# Editing a helical minibinder against a DUF1877 domain-containing protein

The starting design was a 66-residue helical minibinder, modelled against a DUF1877 domain-containing protein.

Target sequence: MSIYFRLRAVPPPALRNSAAWLQRLFEDEWDAVRDRVSRHREEVLDGGYLDHELLYAGGPPHDVARGPHAQVVLGGRPVWHPDPLQPPFLLLSPVCTARVATHLTTADFDALWERARAPLTLGAERTEPETRAKLAETHRSLTAFYTTAARHGDAVVKWLVPERSARHGAARTPERDERSGVVGTIE

Starting binder: RRRLRDIITYLLIIIAVRAWRNGDPDAIEEQKKLKSKFESISDDDDDDDLDEIYEELIELYEEVRR

In silico complex, binder last:
């Protein structure tokens, strides 16, 4: 099963804090959600999202200082899913989103890579240049995503989504929208 | 103290993500127990309780990252 880490920029007045609303935000029928929030942008990380977390956070979670570098991937305010077998949603306030955008635009990718190179390549099957190239490409797209979100004053919502099919998800055509809620403050 | 709560929250997130990725129901259940413990600590604050949860979360993190 492929796992994707999705980030979506949401205007704060449209954001809801219920797991049901947040889950709907990430469903394949995005057009219906986009109409409700009037605008959104999305970034998607593949199964390597933990490599990107290590790149930015710089260490294990208990050693990482609180700050925008720890909020690029897995940081944010958790909204816990009612099903404990599901990961939490992660929310960044517009202020935190802007701080992450500034961090990414001022970051020295070569310095980030040199710090993360040893732990990311230990025992890995990928070559070091392949790993670096993938991280650099994703760094550029995350920077563009966060910069755009910050320019619009958006919050960012993140969720790990299991993808059952790479080509056509098994999204049901007949369905009801039963989601609601408003998201609280994000640190 | 606020900083310790932020670190605990971040550990809970990372452990949940790794346990979910690993398909590890025992780790998911233990993370849920520690999350409930953390949420039950009152604002009048027992720093020893937070430190205990933190140490248990460190041990769980080391288990799920392997």

The binder's first helix made most of the contacts. Its Tyr10 hydrogen-bonded to the target's Glu53, while its Ile13, Ile14, Val17 and Trp20 lay along a largely nonpolar surface including Leu74, Pro78, Leu90 and Leu160. The second helix reached the target's Trp80, Pro84 and Leu85, and the third met the loop carrying Pro61 and His62.

All structures and outcomes here were computed, and no affinity was measured. Each mutant was built from the best design so far and compared with it.

## 1. Tyrosine 10 to arginine

The predicted affinity conferred by tyrosine 10 to arginine far exceeded that of the starting design. Arg10 replaced the hydrogen bond to the target's Glu53 with a salt bridge, stayed against Pro61, and hydrogen-bonded to the backbone of Val64, Ala70 and Leu74. A long side chain tipped with hydrogen-bond donors probably suited these backbone carbonyls. The edit was carried forward.

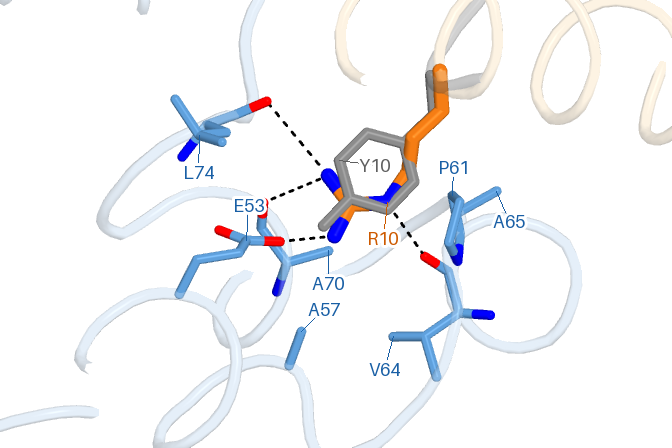
Tyrosine 10 (gray) to arginine (orange), with target residues in blue, including Glu53, Pro61, Val64, Ala70 and Leu74. Here and below, any dashes link polar atoms that lie close in one sampled model; only those that persist from model to model count as bonds in the text.

## 2. Lysine 35 to glutamine

With lysine 35 changed to glutamine, predicted recognition of the target was essentially intact. Both side chains rested on the target's Trp80 from the second helix, suggesting that the positive charge mattered little. Lysine stayed.

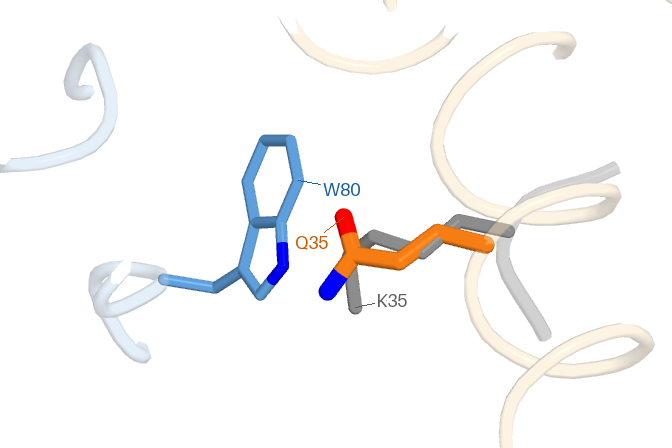
Lysine 35 to glutamine, beside the target's Trp80.

## 3. Threonine 9 to glutamate

Changing threonine 9 to glutamate loosened the modelled grip on the target. Thr9 had touched the target's Pro78, whereas Glu9 found no steady partner. The neighbouring Arg10 also lost its hold on the target's Ala65 and Leu74 backbone, so the cost may have been partly indirect. The edit was dropped.

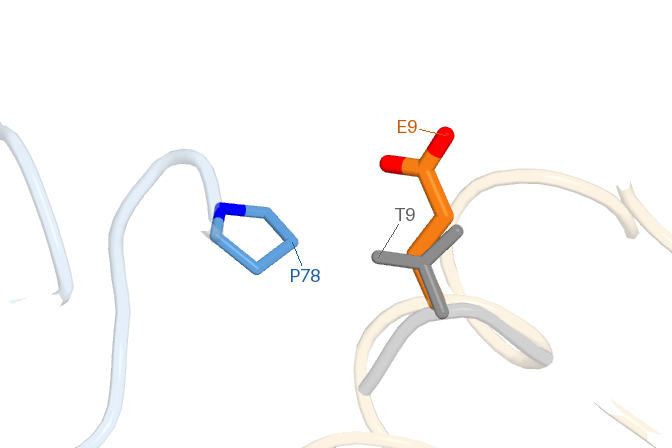
Threonine 9 to glutamate, with the target's Pro78.

## 4. Arginine 1 to histidine, isoleucine 13 to proline, arginine 21 to tryptophan

Together, arginine 1 to histidine, isoleucine 13 to proline and arginine 21 to tryptophan were expected to lower affinity sharply. The mutant could not be placed reliably on the target. Arg1 had lacked a steady partner, but Ile13 had touched the target's Pro78, Trp80 and Leu90, and Arg21 its Gly47 and Leu50. A helix-breaking proline is the natural suspect, though no edit was isolated. None was kept.

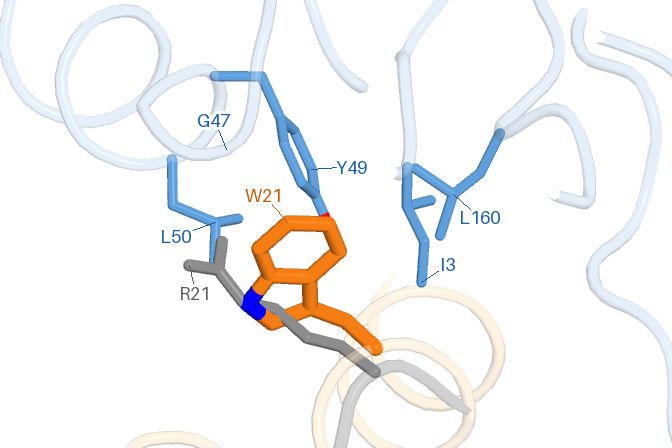
Arginine 21 to tryptophan, with the target's Ile3, Gly47, Tyr49, Leu50 and Leu160.

## 5. Leucine 11 to valine

Given leucine 11 to valine, the model expected diminished binding. Val11 still met the target's Pro61 and added His62, so the contacts did not explain the decline. Valine's weaker preference for helices may have contributed. Leucine stayed.

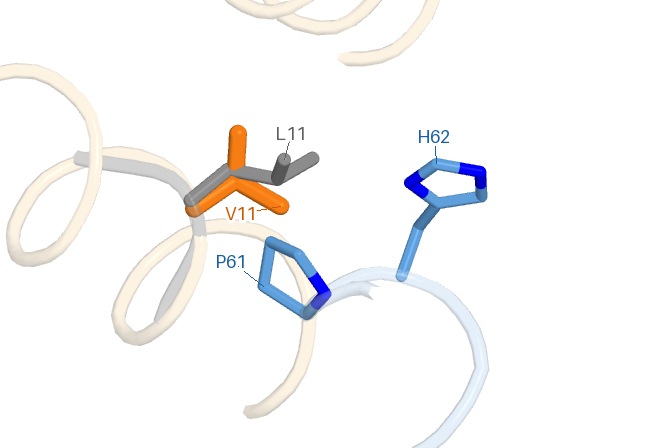
Leucine 11 to valine, against the target's Pro61 and His62.

## 6. Lysine 35 to tryptophan

The lysine 35 to tryptophan mutant was predicted to bind far less avidly than the best design so far, and had no dependable docked arrangement. Perhaps a bulky, rigid ring could not fit beside the target's Trp80 as flexible lysine and glutamine had. It was set aside.

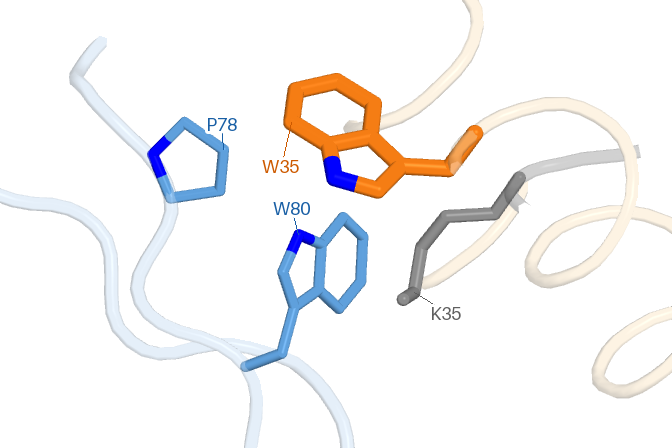
Lysine 35 to tryptophan, near the target's Pro78 and Trp80.

## 7. Isoleucine 13 to valine

Predicted affinity with isoleucine 13 changed to valine trailed far behind the best design so far. Val13 left the target's Pro78, Trp80 and Leu90 for Leu74, Pro88 and Leu160, and the binder's Asp6 and Ile7 lost contacts too. Removing a single carbon apparently changed how the helix was seated. Isoleucine stayed.

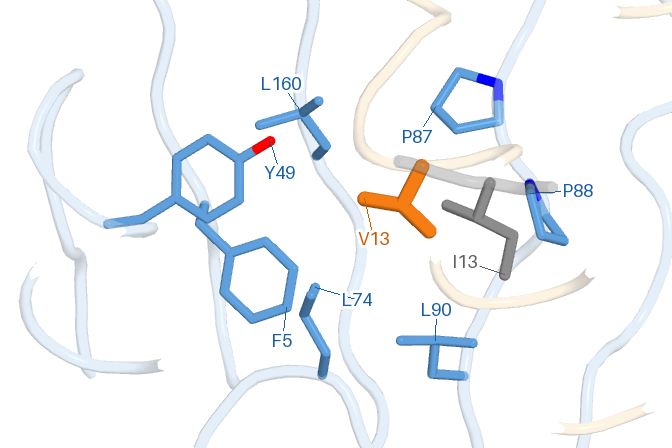
Isoleucine 13 to valine, with the old binder laid onto the new pose, among the target's Leu74, Pro88, Leu90 and Leu160.

## 8. Tyrosine 61 to histidine

In the tyrosine 61 to histidine variant, modelled recognition was much poorer. From the third helix, the binder's tyrosine had spanned the target's Pro60, Pro61 and His62, while histidine reached only Pro61. Contacts on the binder's first helix also disappeared. The larger ring probably covered this proline-rich loop better, and it was retained.

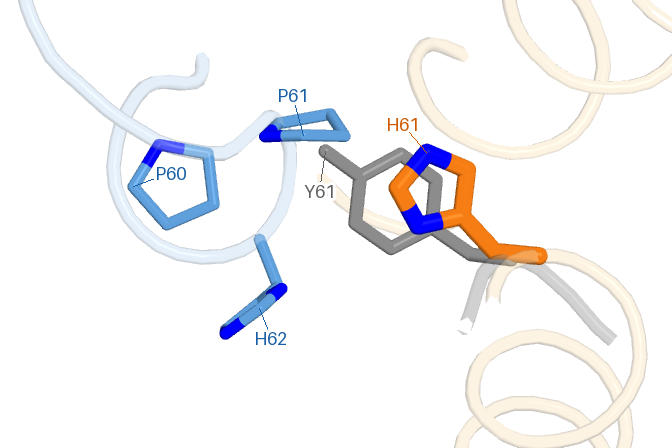
The binder's tyrosine 61 to histidine, with the target's Pro60, Pro61 and His62.

## 9. Arginine 21 to histidine

Changing arginine 21 to histidine tightened the predicted grip. Arg21, on the first helix, had hydrogen-bonded to the target's Gly47 backbone and touched Leu50. His21 instead nestled against Ile3 and Tyr49 and hydrogen-bonded to the latter. A compact polar ring seemed to suit this partly nonpolar spot, and the mutant became the best design so far.

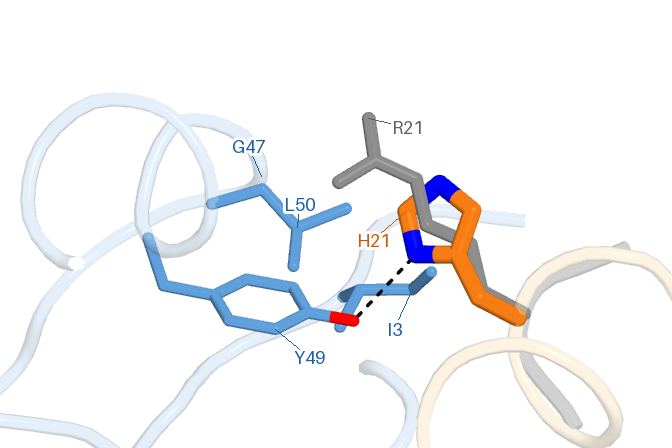
Arginine 21 to histidine, with the target's Ile3, Gly47, Tyr49 and Leu50.

## 10. Tyrosine 54 to threonine

Tyrosine 54 to threonine, in the third helix, was expected to lower affinity greatly. Tyrosine had leaned on the target's His62, which threonine only grazed. The binder shifted, and its Asp6 lost a salt bridge to the target's Arg66. That wider rearrangement may have mattered more than the local contact. The edit was dropped.

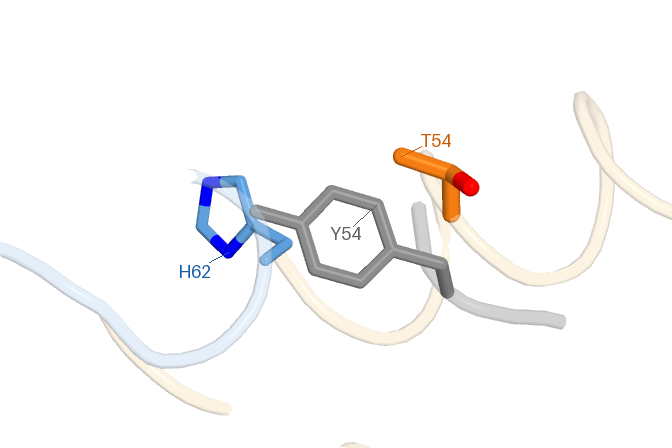
Tyrosine 54 to threonine beside the target's His62, with the old binder laid onto the new pose.

## 11. Arginine 10 to leucine

Given arginine 10 to leucine, the model expected weaker binding. Leucine kept the contact with the target's Pro61 but could offer neither a salt bridge to Glu53 nor side-chain hydrogen bonds to the backbone. Polar reach therefore seemed useful here, and arginine stayed.

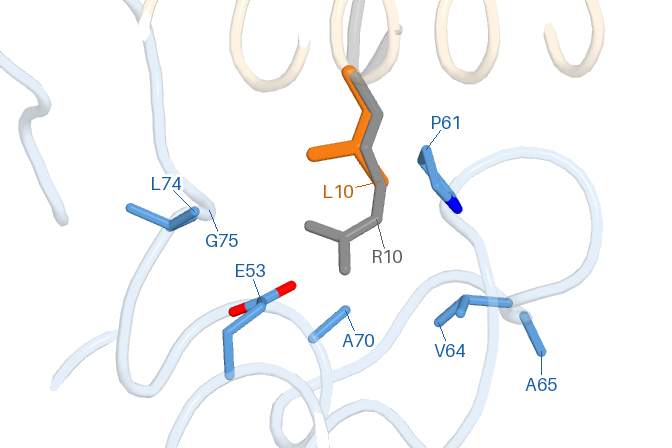
Arginine 10 to leucine, with the target's Glu53, Pro61, Val64, Ala65 and Ala70.

## 12. Isoleucine 7 to leucine, threonine 9 to alanine, alanine 16 to isoleucine

The mutant combining isoleucine 7 to leucine, threonine 9 to alanine and alanine 16 to isoleucine was predicted to bind far less avidly. On the target, Leu7 kept His62 but lost Ala65, Ala9 let go of Pro78, and Ile16 met Pro87 where alanine had only brushed Trp80 and Pro88. No single edit could be blamed, and all were discarded.

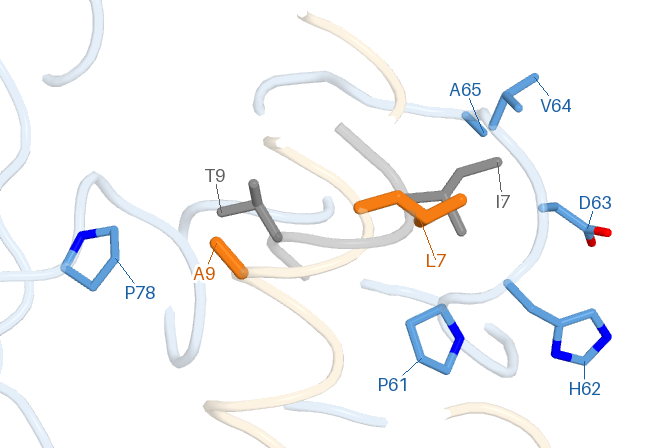
Isoleucine 7 to leucine and threonine 9 to alanine, with the target's His62, Ala65 and Pro78.

## 13. Isoleucine 13 to leucine

The computed affinity conferred by isoleucine 13 to leucine fell far short of the best design so far. Leu13 kept the target's Leu90 but lost Pro78 and Trp80. Leucine is the same size as isoleucine but branches further out, so, taken with valine, this suggested that shape mattered as well as bulk. Isoleucine stayed.

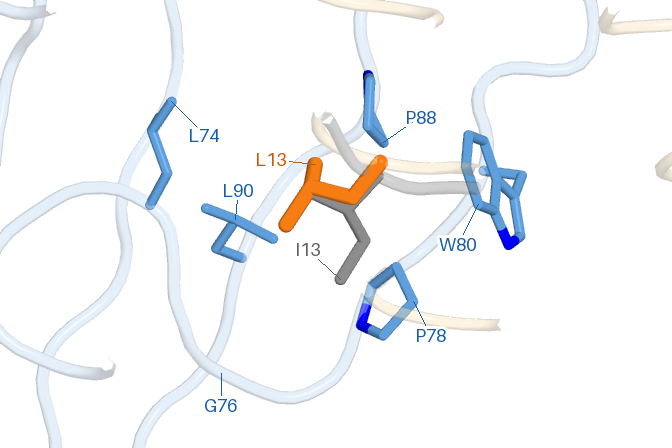
Isoleucine 13 to leucine, with the target's Pro78, Trp80 and Leu90.

## 14. Lysine 35 to glutamate

In the lysine 35 to glutamate variant, predicted recognition was about the same. Glutamate still lay against the target's Trp80 despite the reversed charge, so a slim, flexible side chain appeared sufficient. The edit was not adopted.

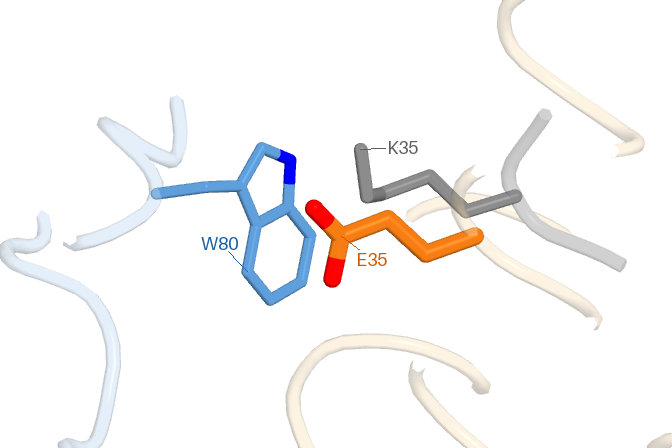
Lysine 35 to glutamate, beside the target's Trp80.

## 15. Isoleucine 14 to glutamine, isoleucine 28 to leucine, tyrosine 54 to lysine

With isoleucine 14 to glutamine, isoleucine 28 to leucine and tyrosine 54 to lysine, the modelled grip tightened. Gln14 kept the target's Pro61 and Leu74 and added a hydrogen bond to Glu53, while the binder's Arg10 lost its salt bridge to that residue. Leu28 held the target's Leu85 but released Pro84. Lys54 made no steady contact, so touching the target's His62 from here was evidently not essential. The gain could not be assigned to any one edit, and all three were carried forward.

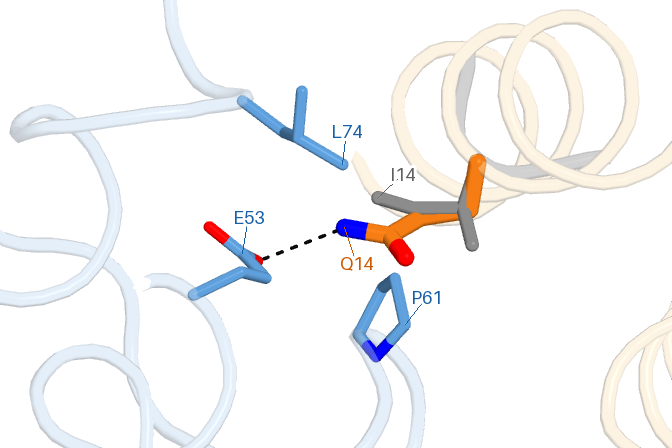
Isoleucine 14 to glutamine, with the target's Glu53, Pro61 and Leu74.

## 16. Tryptophan 20 to tyrosine

Tryptophan 20 to tyrosine was expected to leave affinity about intact. Tyr20 kept the target's Ile3, Pro87 and Leu160, trading Pro162 for Gln86. Either aromatic ring seemed able to cover this patch, and tryptophan stayed.

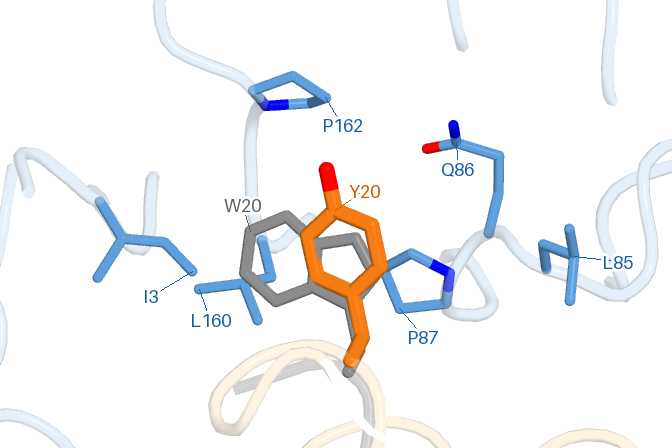
Tryptophan 20 to tyrosine, with the target's Ile3, Gln86, Pro87, Leu160 and Pro162.

## 17. Threonine 9 to glutamate

Given threonine 9 to glutamate in this later design, the model expected roughly unaltered binding. This time Glu9 stayed against the target's Pro78, and the binder's Asp6 regained its salt bridge to the target's Arg66. The edit's effect apparently depended on the surrounding sequence. It was not kept.

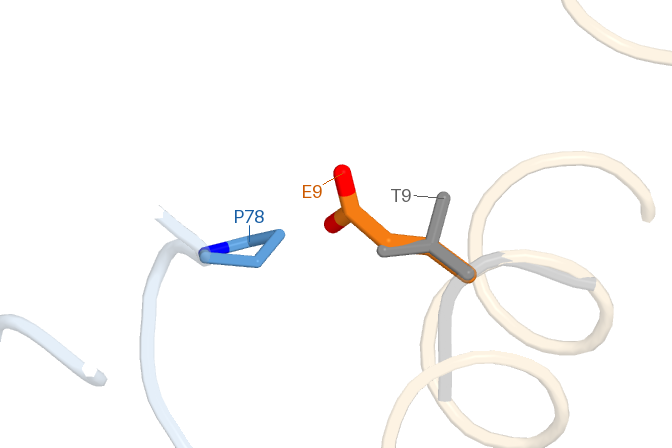
Threonine 9 to glutamate, beside the target's Pro78.

## 18. Aspartate 45 to glycine

The aspartate 45 to glycine mutant was predicted to bind about as well as the best design so far. Neither residue made steady contact with the target from this binder loop, which probably explained the indifference. Aspartate stayed.

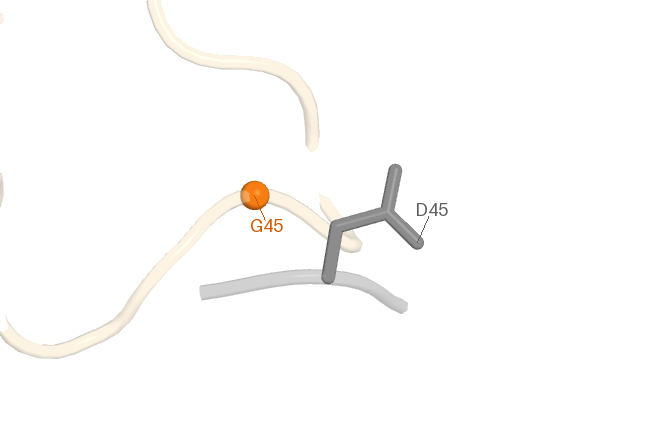
Aspartate 45 to glycine, with no target residue close enough to be drawn.

## What this target wants from a binder

The best design overall was mutant 15, carrying Arg10, Gln14, His21, Leu28 and Lys54. Its interface was confidently modelled, and its predicted binding was far better than the start's.

Final binder: RRRLRDIITRLLIQIAVRAWHNGDPDALEEQKKLKSKFESISDDDDDDDLDEIKEELIELYEEVRR

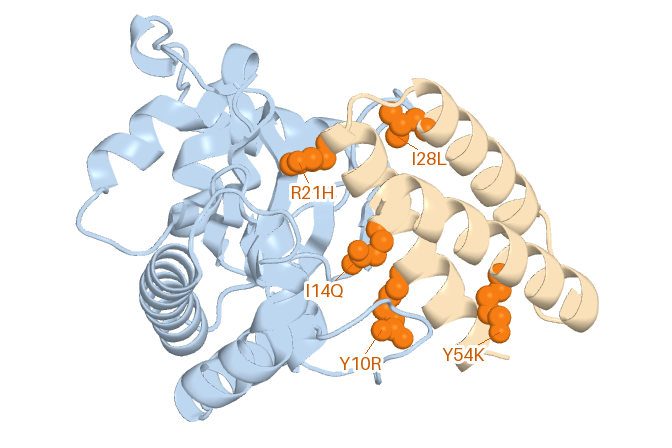
The final complex, with the target pale blue, the binder pale orange and side chains that differ from the start as orange spheres.

The predictions favored a first helix mixing close nonpolar fit with well-placed hydrogen bonds. They preferred isoleucine at binder position 13, against the target's Pro78, Trp80 and Leu90, and leucine at 11, against Pro61. Position 20 accepted either large aromatic tried, and histidine at 21 suited the target's Tyr49. Arginine was favored at 10, though it finally hydrogen-bonded to the target's Pro61 backbone, while Gln14, never tested alone, engaged Glu53.

On the other helices, the predictions favored tyrosine at binder position 61 over the target's proline-rich loop, and a flexible side chain of any charge at 35. They argued against reshaping Ile13, shrinking Tyr61, or placing leucine at 10, valine at 11, tryptophan at 35 or threonine at 54.